Scientist: The target is a LAGLIDADG domain-containing homing endonuclease from a Hadesarchaea archaeon, possibly just one domain of it: MYQKERDWILGYLEAKGSFTLNMVRAKDRLYQNPAFFLSQKEREPLLLLRDLTGWGEVRKVGRLYRWEIRRKREVMMLLEFLEGGFRTPTKRRQYEKWKEAVLQWKQRGRS

The starting binder is this nanobody: QVQLVESGGGLVQPGGSLRLSCAASGFIFELFNMGWFRQDPGKEREFVAALDVIDGTTAYADSVKGRFTISRDNAKNTLYLQMNNPKPEDTAVYYCARQKGYDDVRIVENYPYWGQGTQVTVSS

The two are predicted to dock like this:
Amino acid sequence: MYQKERDWILGYLEAKGSFTLNMVRAKDRLYQNPAFFLSQKEREPLLLLRDLTGWGEVRKVGRLYRWEIRRKREVMMLLEFLEGGFRTPTKRRQYEKWKEAVLQWKQRGRS
Amino acid sequence: QVQLVESGGGLVQPGGSLRLSCAASGFIFELFNMGWFRQDPGKEREFVAALDVIDGTTAYADSVKGRFTISRDNAKNTLYLQMNNPKPEDTAVYYCARQKGYDDVRIVENYPYWGQGTQVTVSS
Repeated sequence: MYQKERDWILGYLEAKGSFTLNMVRAKDRLYQNPAFFLSQKEREPLLLLRDLTGWGEVRKVGRLYRWEIRRKREVMMLLEFLEGGFRTPTKRRQYEKWKEAVLQWKQRGRS
Repeated sequence: QVQLVESGGGLVQPGGSLRLSCAASGFIFELFNMGWFRQDPGKEREFVAALDVIDGTTAYADSVKGRFTISRDNAKNTLYLQMNNPKPEDTAVYYCARQKGYDDVRIVENYPYWGQGTQVTVSS
């Protein structure tokens, strides 16, 4: 039964996750490359998140560890996973803005 | 701990049917591309069928199209291969495999996780 893991992951990501919009310049145009980061002191919960989902990489950043989801197809799967899952209005608004960037990224290329 | 355990192999007559199962654990089953591969002794593993979870599509080797069907039951964390109208050339060890990422599902090198295999023998 993976419903318990899904609910746990959603709660964890809502509390500690960060939606990022990286601006990338290609020739004379600006593009948004969305990513998702989650930082915290302990490495083991991040490794569990990575292993359960198959998304991202875990690296050390200063005194913290950070789970980084950057690959296009992983970000697309994350978008679908998160849909409708957040309860905090601020996080929902951040998600919706980030969702727009992900959908534009999907349409921009087939790579 | 990713675990994949195949079952359901055995002896089958040409024109009959057989269903292979792969019980999966250690990951959220529905989030991963998975597939079936097969291998003759001394040869490399050959693609048979796969599920692409990004777009919900299936892929088949030309040699099994119309005869084999891949499916899954997310409630049971089980991947299936329904083998209809098997031929003697389908005789092989069949492996269940899981991708790490979301790459081409037909490419064996994109699958780092494998079960132990189950033998299928189609009598001649």

Where do they meet?

Colleague: On a patch formed by the target's helical residues Leu52, Thr53, Arg73, Glu74, Met77 and Phe81, with Tyr2, Gly54 and Trp55 from loops. All three nanobody CDR loops reach it. Numbering runs sequentially along each chain, without an antibody scheme. Every structure and outcome here is computed rather than measured, with a model's score for the interface standing in for binding.

Scientist: The starting design is the current lead. Its Ile28, in CDR1, rests against the target's Tyr2 and Leu52, with a backbone hydrogen bond to Leu52. What about leucine in place of Ile28?

Colleague: The mutant is about level by the score, so isoleucine stays. Leucine keeps the bond and the Leu52 contact, trading Tyr2 for the target's Ile9 and Phe81. A similarly sized hydrocarbon apparently serves equally well.

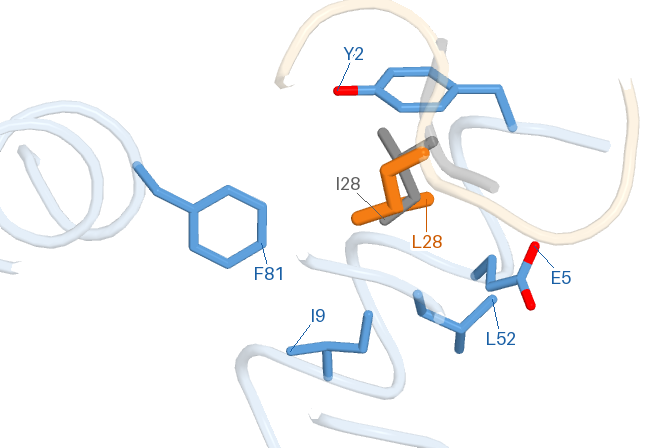
Leucine (orange) in place of Ile28 (gray), with target residues in blue, including Tyr2, Ile9, Leu52 and Phe81. The close-ups each come from a single predicted structure, whose polar contacts are dashed; only those that persist from model to model count as bonds in the text.

Scientist: In CDR3, Tyr102 lies against the target's Trp55, Arg73, Glu74 and Met77. It hydrogen-bonds to Trp55 and, through its backbone, to Arg73. And with histidine in place of Tyr102?

Colleague: That is inferior by the score, and its placement is uncertain. The smaller ring probably cannot cover that surface while also reaching Trp55.

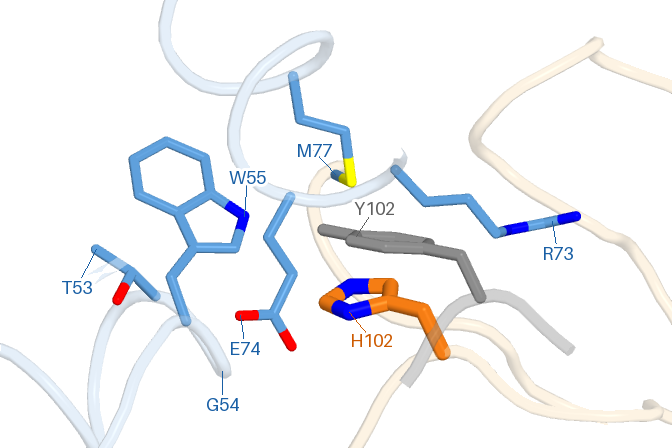
Histidine in place of Tyr102, near the target's Trp55, Arg73, Glu74 and Met77.

Scientist: Phe32 in CDR1 covers the target's Leu52, Thr53 and Gly54. How does tyrosine in place of Phe32 fare?

Colleague: By the score it is far inferior, with no reliable docking. Only a hydroxyl is added, so the ring may sit where there is neither room nor a partner for one.

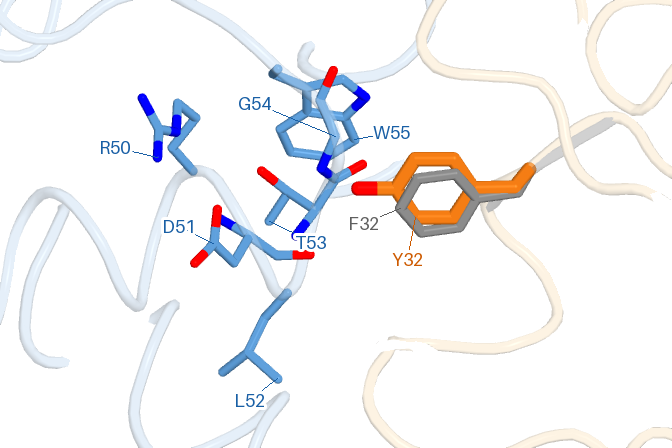
Tyrosine in place of Phe32, laid onto the lead's pose by the target's Leu52, Thr53 and Gly54.

Scientist: Val53 in CDR2 touches the target's Met77. What does leucine in place of Val53 do?

Colleague: It is far inferior by the score, and the model cannot settle on a complex. That small contact hardly explains it; perhaps valine's particular shape supports the loop.

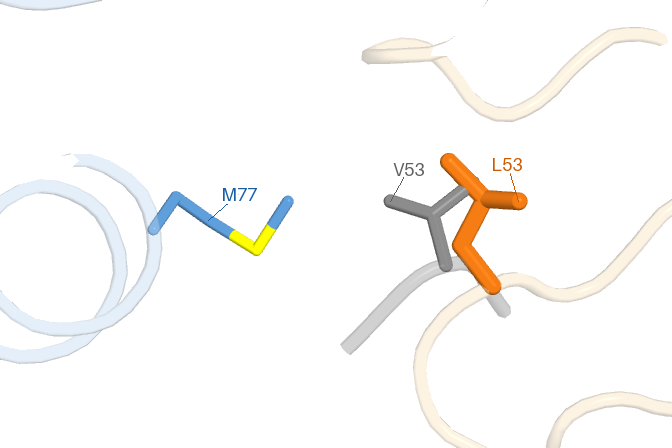
Leucine in place of Val53, beside the target's Met77.

Scientist: Back to Ile28, against the target's Tyr2 and Leu52. Suppose we put threonine in place of Ile28.

Colleague: The score makes it far inferior, and no dependable pose emerges. Threonine branches like isoleucine but is smaller and more polar, which suggests that hydrophobic contact matters more than branching.

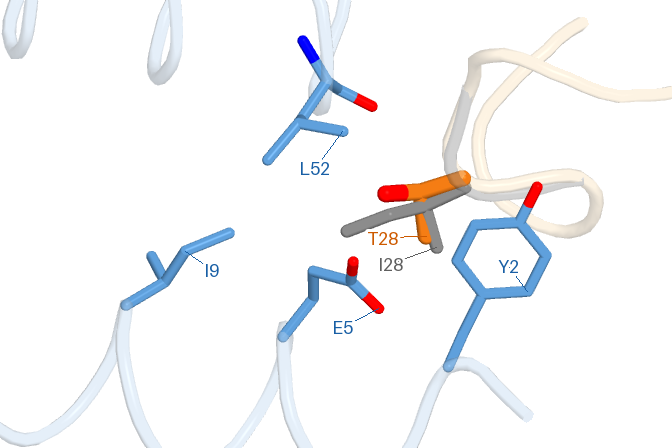
Threonine in place of Ile28, overlaid on the lead's pose near the target's Tyr2, Ile9 and Leu52.

Scientist: What about asparagine in place of Tyr102, whose ring spans the target's Trp55, Arg73, Glu74 and Met77?

Colleague: Far inferior by the score, with the binding mode left unresolved. Asparagine can form hydrogen bonds, but it likely lacks the reach and broad face needed here.

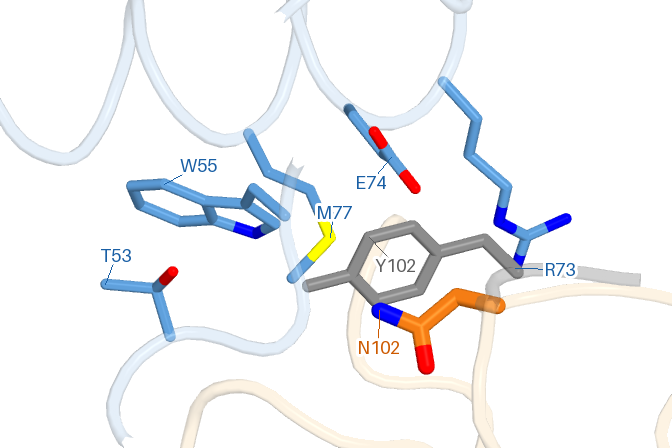
Asparagine in place of Tyr102, with the target's Trp55, Arg73, Glu74 and Met77.

Scientist: Leu31 in CDR1 nestles among the target's Thr53, Trp55, Met77 and Phe81. What happens with glutamate in place of Leu31?

Colleague: This mutant is far inferior by the score and has no trustworthy pose. Burying a carboxylate among mostly nonpolar groups would strip its water with little compensation.

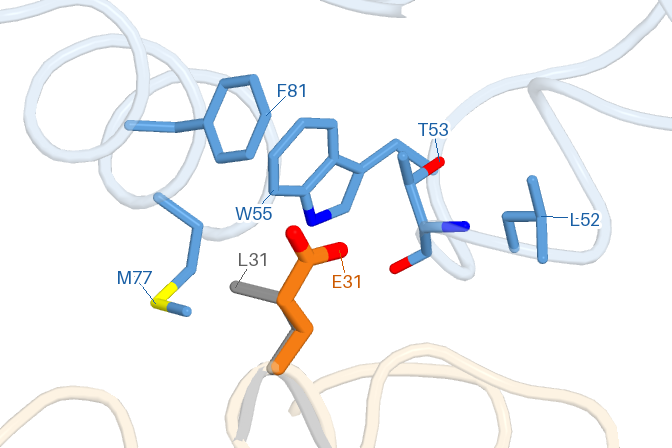
Glutamate in place of Leu31, laid onto the lead's pose among the target's Thr53, Trp55, Met77 and Phe81.

Scientist: And phenylalanine in place of Leu31, among those same neighbours?

Colleague: It is far superior by the score and becomes the current lead. Phe31 keeps leucine's contacts and also reaches the target's Arg6. The ring probably fills the hydrophobic hollow more completely, with Trp55 and Phe81 as aromatic partners.

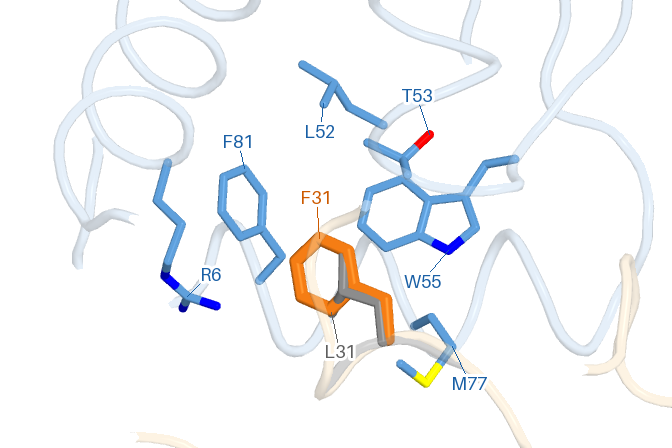
Phenylalanine in place of Leu31, with the target's Arg6, Thr53, Trp55, Met77 and Phe81.

Scientist: With Phe31 carried forward, Ile54 in CDR2 leans on the target's Arg73 and Met77. How about glutamate in place of Ile54?

Colleague: Against the current lead it is far inferior by the score, and its docking is doubtful. A salt bridge to Arg73 is conceivable, but nonpolar contact with methionine and the arginine's hydrocarbon stem seems more valuable.

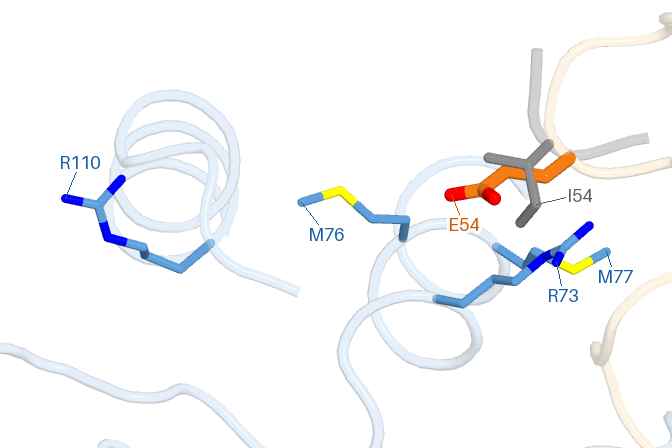
Glutamate in place of Ile54, near the target's Arg73, Met76 and Met77.

Scientist: Phe27 in CDR1 now only grazes the target's Asp51 and Leu52. What comes of arginine in place of Phe27?

Colleague: A far inferior result by the score, without a credible pose. Such light contacts don't account for that. The ring may help organize CDR1, or a positive charge may be unwelcome near the target's basic Lys4 and Arg6.

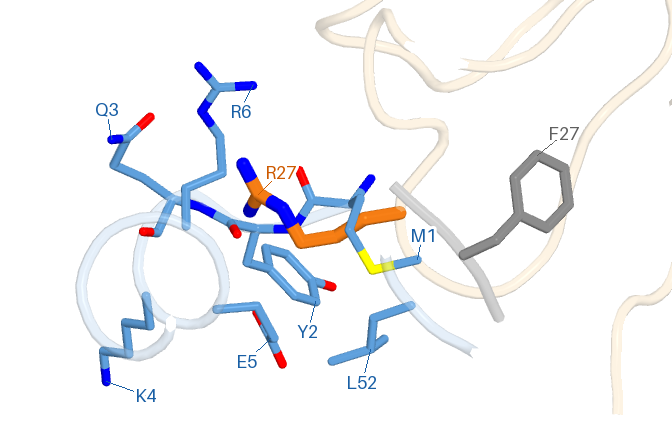
Arginine in place of Phe27, overlaid on the lead's pose near the target's Tyr2, Lys4, Arg6 and Leu52.

Scientist: In the current lead, Ile28 contacts the target's Arg6 and Leu52 and retains its backbone bond. What about glutamine in place of Ile28?

Colleague: By the score it is far inferior, and the model cannot place it with confidence. Glutamine has length to spare, so as with threonine, polarity beside Leu52 is a likely problem.

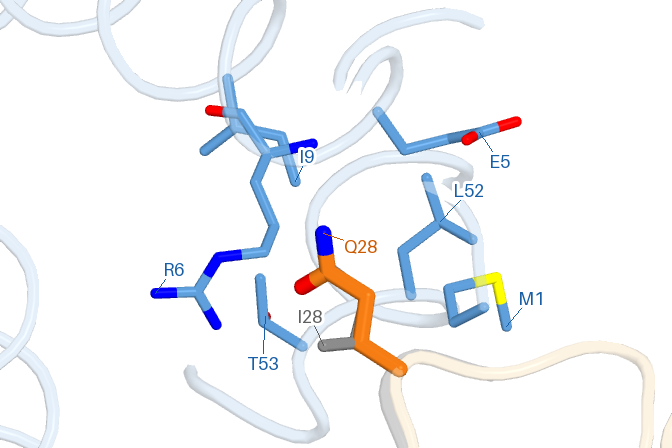
Glutamine in place of Ile28, laid onto the lead's pose by the target's Arg6, Ile9 and Leu52.

Scientist: Take tryptophan in place of Phe27, which brushes the target's Asp51 and Leu52.

Colleague: The score is essentially unchanged, and phenylalanine stays. Tryptophan skims those residues and the target's Tyr2. An aromatic ring seems to suffice here, and extra area adds little.

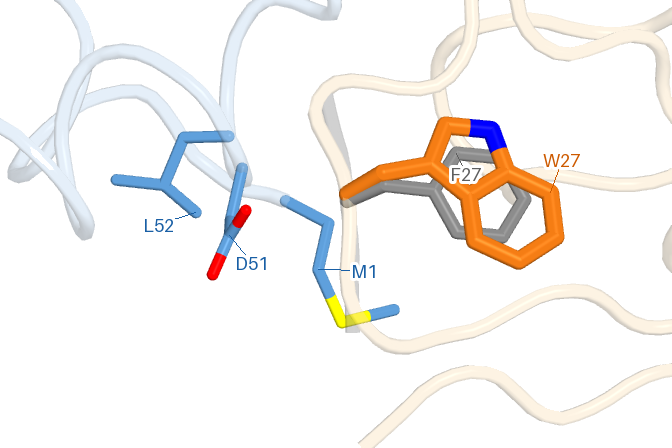
Tryptophan in place of Phe27, near the target's Met1, Asp51 and Leu52.

Scientist: Tyr102 still bonds to the target's Trp55 and Arg73 and touches Glu74 and Met77. What does glycine in place of Tyr102 give?

Colleague: A mutant far inferior by the score. Gly102 makes only glancing contact with Arg73, and both hydrogen bonds disappear. The binder's Asp52 gains a salt bridge to Arg73, which apparently cannot make up for losing tyrosine.

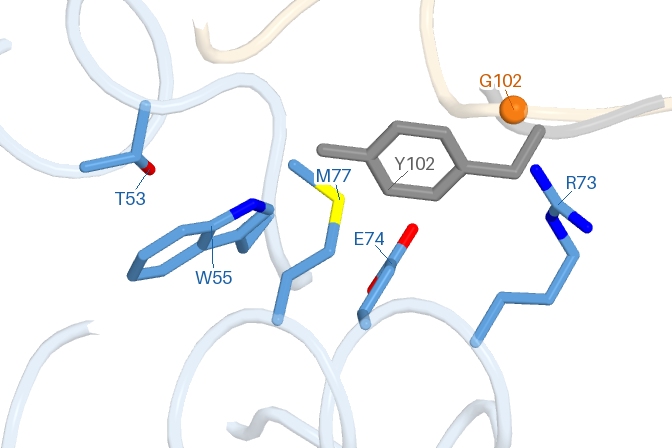
Glycine in place of Tyr102, with the target's Trp55, Arg73, Glu74 and Met77.

Scientist: Phe31 sits against the target's Arg6, Thr53, Trp55, Met77 and Phe81. And tryptophan in place of Phe31?

Colleague: That swap is far inferior by the score and leaves the pose uncertain. The hollow probably has a size limit, accepting a phenyl ring but not the larger indole.

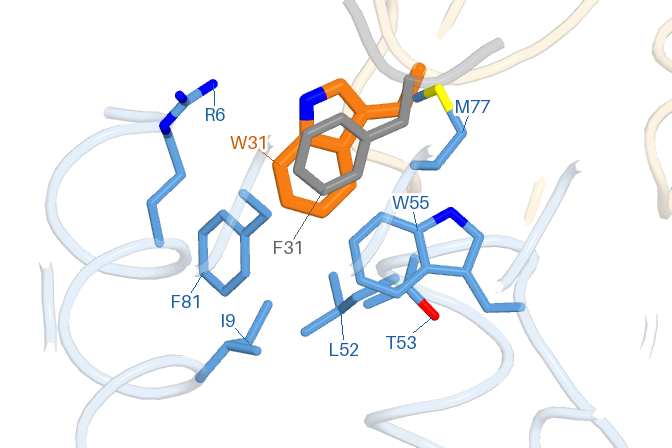
Tryptophan in place of Phe31, among the target's Arg6, Thr53, Trp55, Met77 and Phe81.

Scientist: How does phenylalanine in place of Ile54, against the target's Arg73 and Met77, compare?

Colleague: It is superior by the score and becomes the current lead. Phe54 keeps both contacts and adds the target's Met76, although the binder's Phe31 loses touch with Met77. Methionines pack well against aromatic rings, so broader nonpolar coverage plausibly explains the gain.

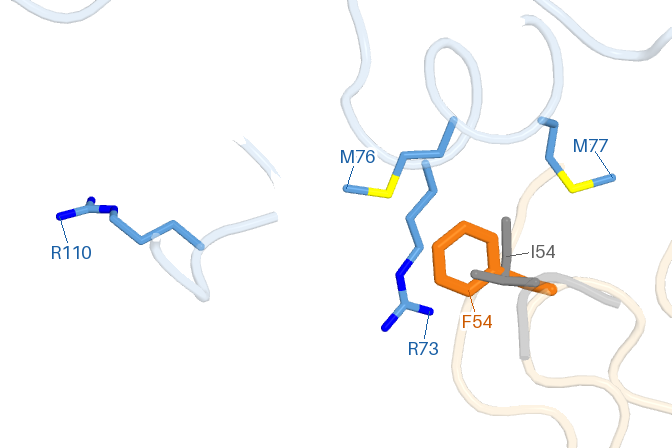
Phenylalanine in place of Ile54, with the target's Arg73, Met76 and Met77.

Scientist: With Phe31 and Phe54 both in, Val53 scarcely reaches the target's Met77. What about alanine in place of Val53?

Colleague: The score rates it far inferior. Alanine still grazes Met77, and the binder's Phe31 regains that contact, but the target's Arg73 loses its packing with Phe54 and its bond to Tyr102's backbone. Given the leucine result too, valine may be just the size to position its neighbours.

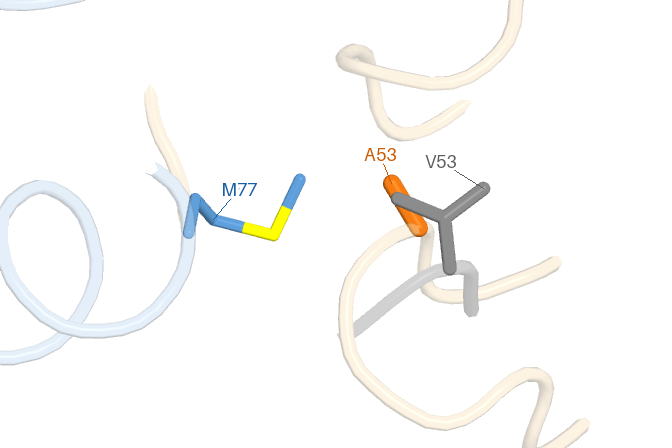
Alanine in place of Val53, beside the target's Met77.

Scientist: Phe32 still lies over the target's Leu52, Thr53 and Gly54. Suppose we have glutamate in place of Phe32.

Colleague: It comes out far inferior by the score. Glu32 hardly meets those residues. Elsewhere, the binder's Phe27 settles against the target's Leu52, its Arg98 bonds to the backbone of the target's Asp51, and its Asp103 pairs with the target's Arg71. Those gains seemingly cannot replace a flat, nonpolar ring over this stretch.

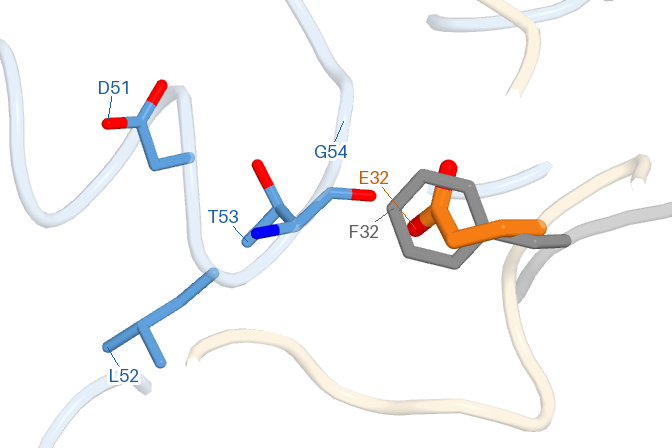
Glutamate in place of Phe32, near the target's Asp51, Leu52, Thr53 and Gly54.

Scientist: Ile28 now touches the target's Tyr2, Arg6 and Leu52. What happens with tyrosine in place of Ile28?

Colleague: It is far inferior by the score, with no convincing complex predicted. A bulky ring with a polar tip may not fit a space suited to isoleucine or leucine.

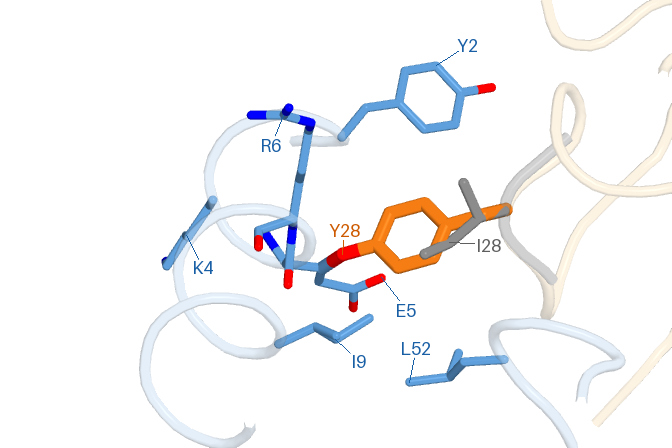
Tyrosine in place of Ile28, with the target's Tyr2, Arg6, Ile9 and Leu52.

Scientist: And proline in place of Ile28, with those same contacts and the backbone bond to the target's Leu52?

Colleague: By the score that mutant is far inferior, and its pose is unreliable. Proline has no backbone NH and restricts the loop's shape, either of which could disrupt the pairing with Leu52.

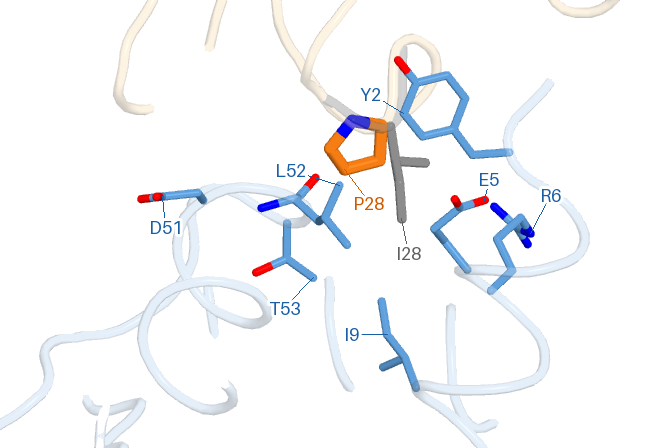
Proline in place of Ile28, laid onto the lead's pose near the target's Tyr2, Arg6 and Leu52.

Scientist: Which design is best overall?

Colleague: The one with phenylalanine in place of both Leu31 and Ile54. It is far superior to the start by the score, and its predicted interface is confident: QVQLVESGGGLVQPGGSLRLSCAASGFIFEFFNMGWFRQDPGKEREFVAALDVFDGTTAYADSVKGRFTISRDNAKNTLYLQMNNPKPEDTAVYYCARQKGYDDVRIVENYPYWGQGTQVTVSS

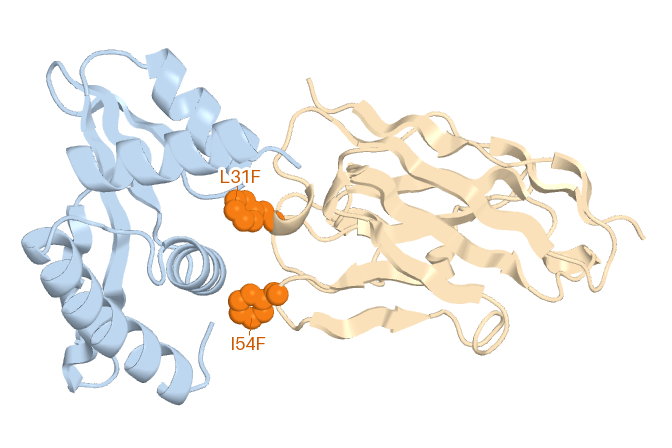
The whole final complex, with the target pale blue, the binder pale orange and the changed side chains, Phe31 and Phe54, as orange spheres.

Scientist: So what does this target want from a binder?

Colleague: The predictions favor closely fitted, largely aromatic packing. On the binder, position 31 does best with phenylalanine, against the target's Thr53, Trp55 and Phe81. Phe54 covers the target's Arg73, Met76 and Met77, while Phe32 lies over Leu52, Thr53 and Gly54. Tyr102 supplies both a broad ring and hydrogen bonds, to the target's Trp55 and Arg73. Position 28 suits isoleucine or leucine, with its backbone bonded to the target's Leu52. In supporting roles, position 53 prefers valine, and position 27 accepts phenylalanine or tryptophan.

At the rim, the binder's Glu30 forms a modelled salt bridge with the target's Arg6, and its Gly26, Ala75 and Asn77 hydrogen-bond to the target's first two residues, though no swap tests their importance.

The predictions argue against glutamate at binder positions 31, 32 or 54, arginine at 27, polar residues or proline at 28, and smaller side chains at 53 or 102. They also disfavor overfilling, as probably happens with tryptophan at 31, tyrosine at 28 or 32, and leucine at 53. Added nonpolar bulk is expected to help binding only where there is room for it.